The target is ferredoxin: MGAKVRIDRDTCIGCGACTALVPSFFEQNPDDGKAQVTEKYRSGGDPASGDVPDELLNDVKSAAEGCPVSAIKVEE

The starting design is an antibody Fv, numbered sequentially along each chain: VH: EVQLVESGGGLVQPGGSLRLSCAASGFTLSEYIMHWVRQAPGKGLEWVASIYTLGGSTYYADSVKGRFTISADTSKNTAYLQMNSLRAEDTAVYYCARNIKREFDYWGQGTLVTVSS VL: DIQMTQSPSSLSASVGDRVTITCRASQRLNEFSKLAWYQQKPGKAPKLLIYSDSNLQSGVPSRFSGSRSGTDFTLTISSLQPEDFATYYCQQLASGNIWTFGQGTKVEIK

All structures and binding outcomes here are computed predictions, not experimental measurements.

## Trial 1: heavy-chain Y52R and N99W

Our model suggests that heavy-chain Y52R with N99W greatly hinders recognition of the target. In the starting design, Y52 in CDR-H2 rests against target I13, C15 and P68, while N99 in CDR-H3 grazes P68. The variant cannot be placed reliably. A charge on this nonpolar patch or crowding by tryptophan could be responsible.

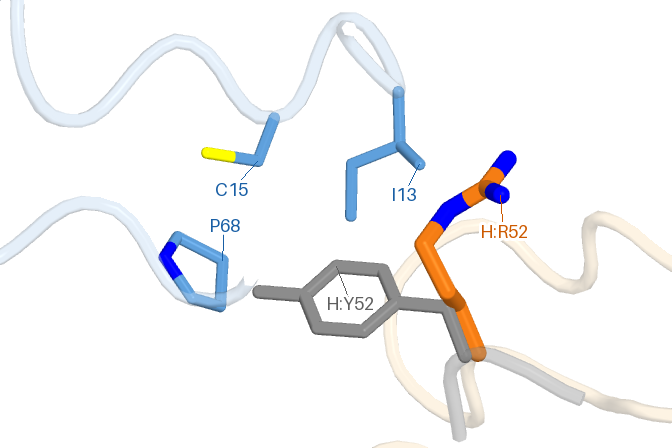
Heavy-chain Y52R laid onto the earlier pose near target I13, C15 and P68, with the old side chain gray, the new one orange and target residues blue. In every panel, a dashed line is a polar contact in that particular model; only those that persist from model to model count as bonds in the text.

## Trial 2: heavy-chain I33V and Y52G

Carrying heavy-chain I33V and Y52G, the binder is predicted to interact more weakly than the running best. I33 in CDR-H1 only brushes target P68 and V69, so losing the Y52 ring seems the likelier cause, though no dependable pose confirms this.

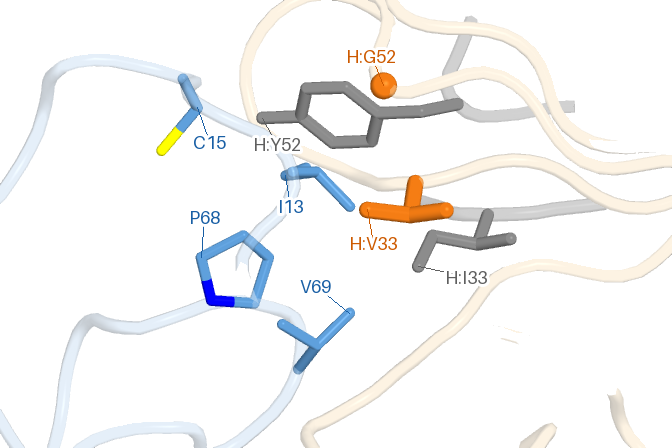
Heavy-chain I33V and Y52G with target I13, C15, P68 and V69.

## Trial 3: heavy-chain K101F and light-chain E31Q

Heavy-chain K101F with light-chain E31Q brings a large loss in predicted affinity. K101 in CDR-H3 hydrogen-bonds to the backbone of target E65 and C67, which phenylalanine's side chain cannot do. E31 in CDR-L1 forms salt bridges with target R6 and K73, which neutral glutamine cannot replace. The variant's placement is uncertain, and either loss may matter.

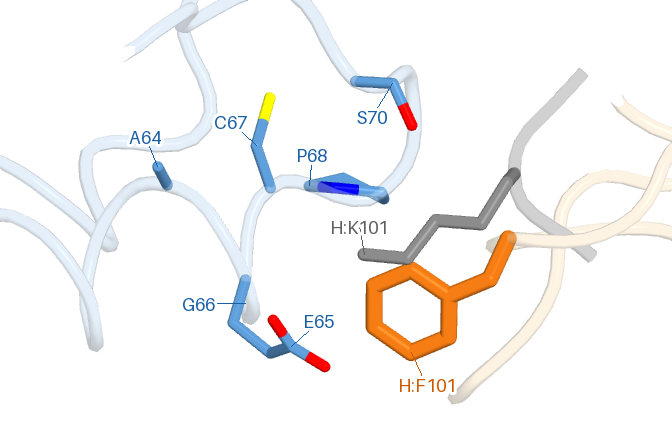
Heavy-chain K101F laid onto the earlier pose near target E65, C67 and S70.

## Trial 4: heavy-chain S57V and E103H

The model suggests that heavy-chain S57V with E103H enhances recognition. Position 57 in CDR-H2 skims target I13 before and after, and position 103 makes no lasting contact. Heavy-chain I33 now settles against I13, but the contacts do not reveal which substitution helps. Both enter the running best.

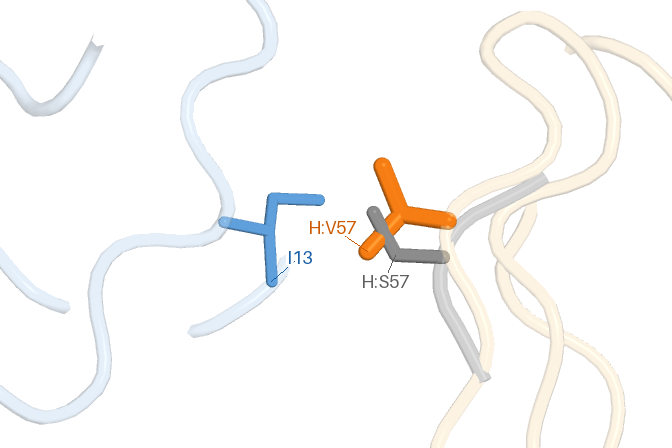
Heavy-chain S57V beside target I13.

## Trial 5: light-chain L93A

With light-chain L93A, the modelled interaction is much weaker than that of the running best. L93 in CDR-L3 leans on target T11, and the variant has no trustworthy pose. Alanine is probably too short to fill that space.

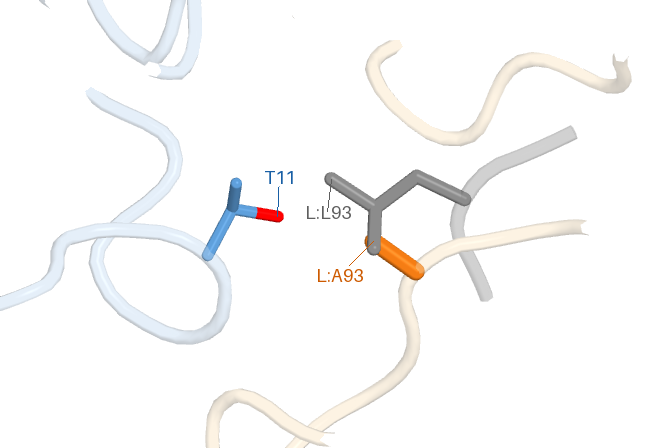
Light-chain L93A beside target T11.

## Trial 6: light-chain S95L and N97Y

Light-chain S95L with N97Y gives a steep drop in computed affinity. In CDR-L3, S95 hydrogen-bonds to target D10, and N97 to the backbone of T11. The model cannot confidently dock the variant; the bulkier pair may fit this target loop poorly.

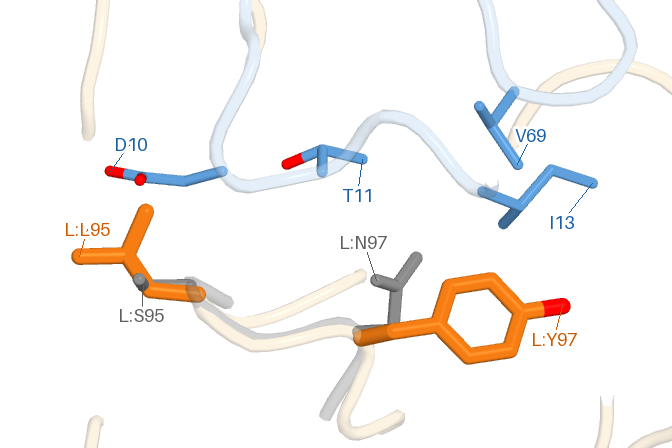
Light-chain S95L and N97Y with target D10, T11, I13 and V69.

## Trial 7: heavy-chain Y52V and R102H

Our model suggests that heavy-chain Y52V with R102H severely hinders recognition, leaving no reliable pose. R102 in CDR-H3 makes a salt bridge with target D8 and hydrogen-bonds to the backbone of V69 and S70. Histidine is shorter and mostly neutral, while valine offers I13 and C15 less surface than Y52 does. Either could explain the result.

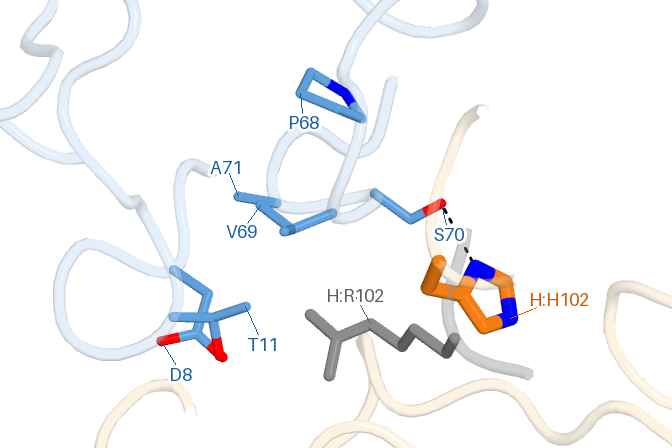
Heavy-chain R102H near target D8, V69 and S70.

## Trial 8: light-chain S95L

Carrying light-chain S95L alone, the binder is expected to interact more weakly than the running best. Leucine lies against target D10 where serine made a hydrogen bond, and light-chain N97 loses its packing against T11. A wholly nonpolar side chain probably suits the charged aspartate poorly. The milder loss suggests that N97Y added to the damage in trial 6.

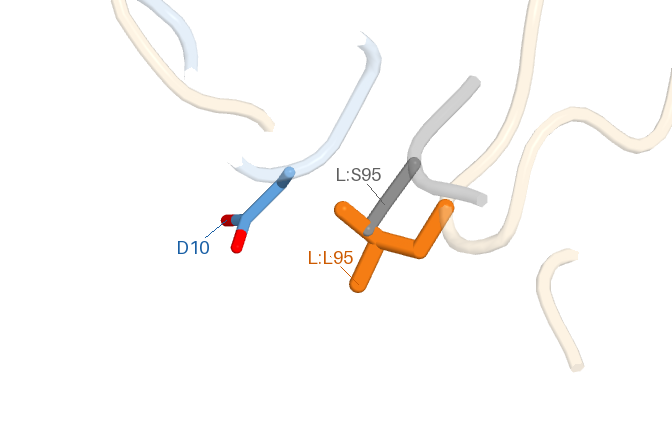
Light-chain S95L beside target D10.

## Trial 9: heavy-chain I100N

Heavy-chain I100N yields a large gain in predicted affinity and is carried forward. Isoleucine in CDR-H3 grazes target P68, whereas asparagine has no persistent contact, and heavy-chain R102 stops resting against S70. These contacts do not explain the gain, which may come from the loop's own conformation.

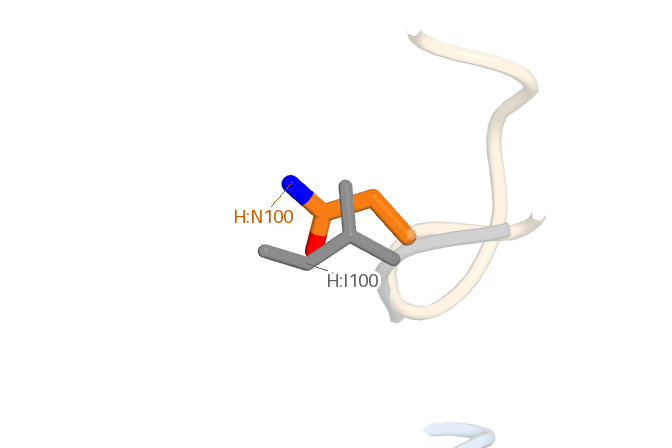
Heavy-chain I100N, with no target residue close enough to draw.

## Trial 10: heavy-chain L54P and light-chain N97L

The model suggests that heavy-chain L54P with light-chain N97L leaves recognition about the same. Proline brings position 54 in CDR-H2 into faint contact with target C15. L97 trades asparagine's hydrogen bond for packing against target T11, C12 and I13, while light-chain S95 and G96 lose their bonds to D10. New packing may offset the lost bonds. Neither substitution is kept.

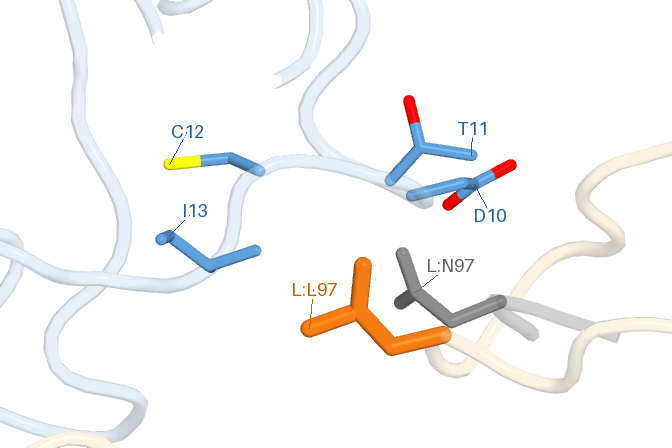
Light-chain N97L with target D10, T11, C12 and I13.

## Trial 11: light-chain F32L and L93T

With light-chain F32L and L93T, the predicted interaction is far weaker than that of the running best. F32 in CDR-L1 spreads across target R6, I7, D8, A71 and K73, and L93 meets T11. The smaller replacements plausibly cover less of this surface, but without a credible pose their effects cannot be separated.

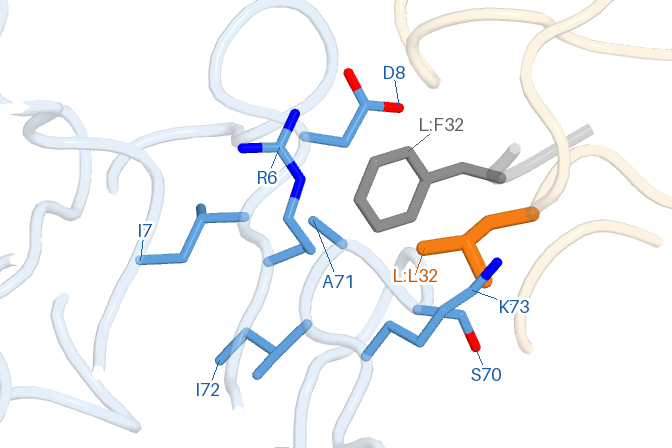
Light-chain F32L laid onto the earlier pose near target R6, I7, D8, A71 and K73.

## Trial 12: heavy-chain Y59L and K101P

Heavy-chain Y59L with K101P lowers computed affinity. Leucine preserves the contact of position 59 in CDR-H2 with target I13. Proline sits against target V69 and S70 but cannot donate lysine's hydrogen bonds to E65 and C67, making it the likelier cause. Light-chain E31 also loses its salt bridge with K73.

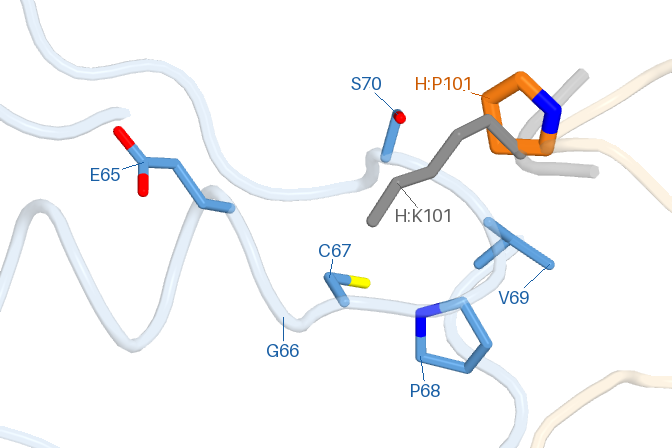
Heavy-chain K101P near target E65, C67, V69 and S70.

## Trial 13: heavy-chain K101Y

Our model suggests that heavy-chain K101Y hinders recognition. Tyrosine keeps a hydrogen bond to the backbone of target E65 and lies along E65, C67 and S70, but the bond to C67 disappears. Backbone carbonyls at this helix end probably favor a positively charged donor over a neutral ring.

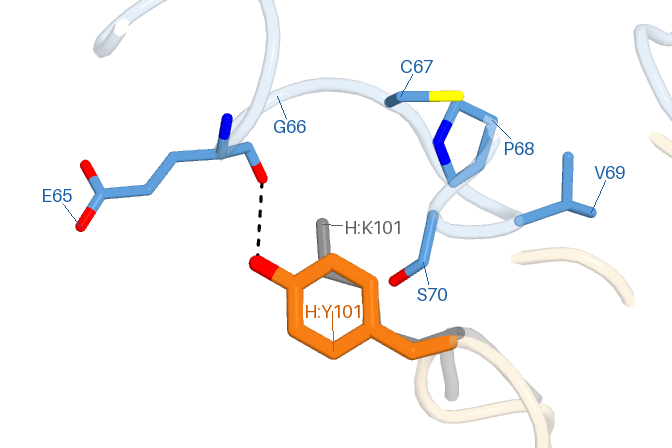
Heavy-chain K101Y near target E65, C67 and S70.

## Trial 14: heavy-chain Y59M and light-chain S95N

Carrying heavy-chain Y59M and light-chain S95N, the binder is predicted to interact more strongly than the running best, and both are kept. Methionine maintains contact with target I13, while heavy-chain I33 and Y52 gain packing against P68, and V57 against C15. N95 rests on target D10 without serine's hydrogen bond, so that bond appears dispensable. Asparagine may suit D10 better than leucine does, but neither substitution can be credited alone.

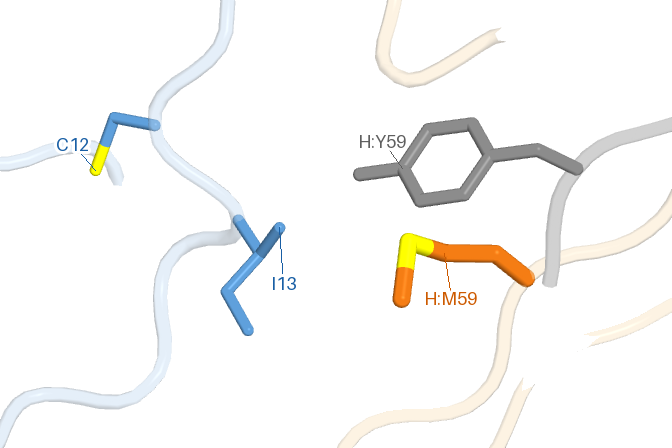
Heavy-chain Y59M near target C12 and I13.

## Trial 15: heavy-chain K101T and R102Y

Heavy-chain K101T with R102Y causes a large fall in predicted affinity, and no convincing pose emerges. Threonine probably cannot reach the target E65 and C67 backbone as lysine does. Tyrosine lacks the charge that pairs R102 with target D8, and arginine's hydrogen bonds to T11 and V69 are also at risk.

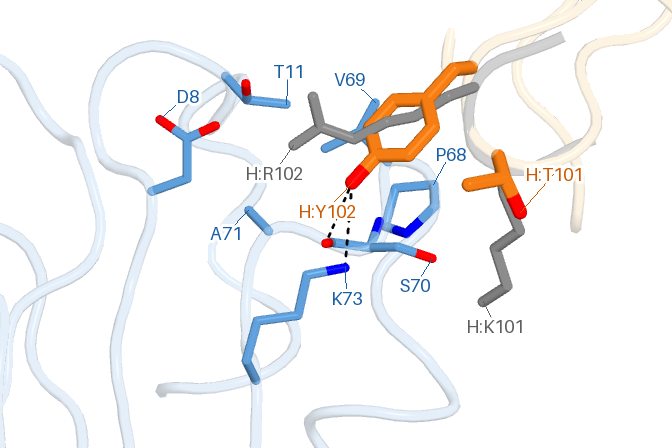
Heavy-chain K101T and R102Y near target D8, T11, V69 and S70.

## Trial 16: light-chain N30K

The model suggests that light-chain N30K strongly hinders recognition. N30 in CDR-L1 hydrogen-bonds to target D8, whereas lysine forms a salt bridge with D10 instead. Heavy-chain R102 loses its bond to T11, light-chain E31 its backbone bond to K73, and F32 its contact with A71. The new charge pair apparently cannot repay this wider disturbance.

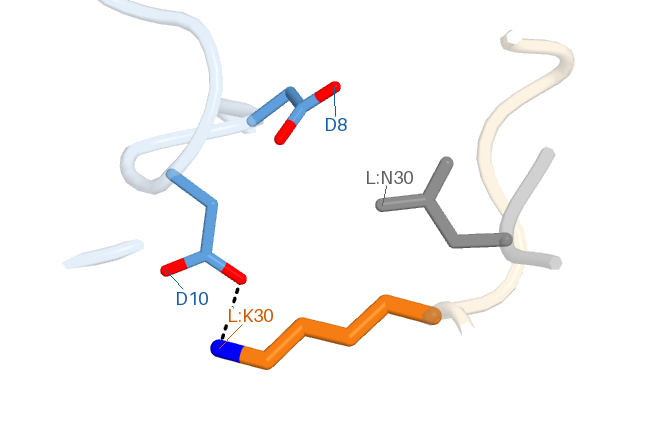
Light-chain N30K with target D8 and D10.

## Trial 17: heavy-chain K101R and light-chain E31L

With heavy-chain K101R and light-chain E31L, the modelled interaction is much weaker than that of the running best. Arginine retains lysine's bonds to the target E65 and C67 backbone and adds a bond to S70. Leucine only skims target R6 and K73, giving up glutamate's salt bridge and backbone hydrogen bond, while light-chain F32 loses contact with A71 and I72. This points toward E31L, although neither substitution is tested alone.

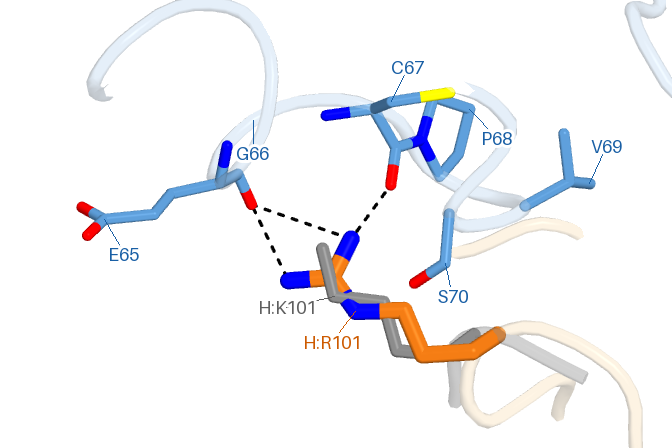
Heavy-chain K101R near target E65, C67 and S70.

## What the predictions favor

The best design comes from trial 14 and is predicted to bind far better than the start. It carries heavy-chain S57V, Y59M, I100N and E103H, and light-chain S95N: VH: EVQLVESGGGLVQPGGSLRLSCAASGFTLSEYIMHWVRQAPGKGLEWVASIYTLGGVTMYADSVKGRFTISADTSKNTAYLQMNSLRAEDTAVYYCARNNKRHFDYWGQGTLVTVSS VL: DIQMTQSPSSLSASVGDRVTITCRASQRLNEFSKLAWYQQKPGKAPKLLIYSDSNLQSGVPSRFSGSRSGTDFTLTISSLQPEDFATYYCQQLANGNIWTFGQGTKVEIK

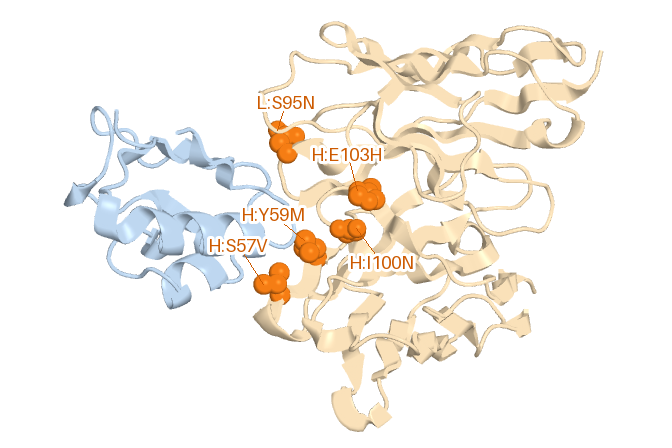
The final complex, with the target pale blue, the binder pale orange and side chains that differ from the start as orange spheres.

The predictions favor nonpolar cover over target I13, C15 and P68, supplied by aromatic heavy-chain Y52 with I33, V57 and M59 around it. They favor long, positive hydrogen-bond donors in CDR-H3: K101 for the target E65 and C67 backbone, and R102 for D8, T11 and V69. Beside them, heavy-chain position 100 does better as asparagine than isoleucine, despite making no steady contact.

On the light chain, the model prefers a short polar N30 at target D8, an acidic E31 facing R6 and K73, a broad aromatic F32 over the neighboring strands, and a full-sized hydrophobic L93 against T11 and V69. Small polar residues suit position 95 beside D10.

Avoid shortening light-chain L93, placing leucine at light-chain 95 or lysine at 30, and putting tyrosine at heavy-chain 101, since each alone weakens predicted binding. Replacing heavy-chain Y52 or R102, or light-chain E31 or F32, also looks unfavorable, though that evidence comes only from paired substitutions.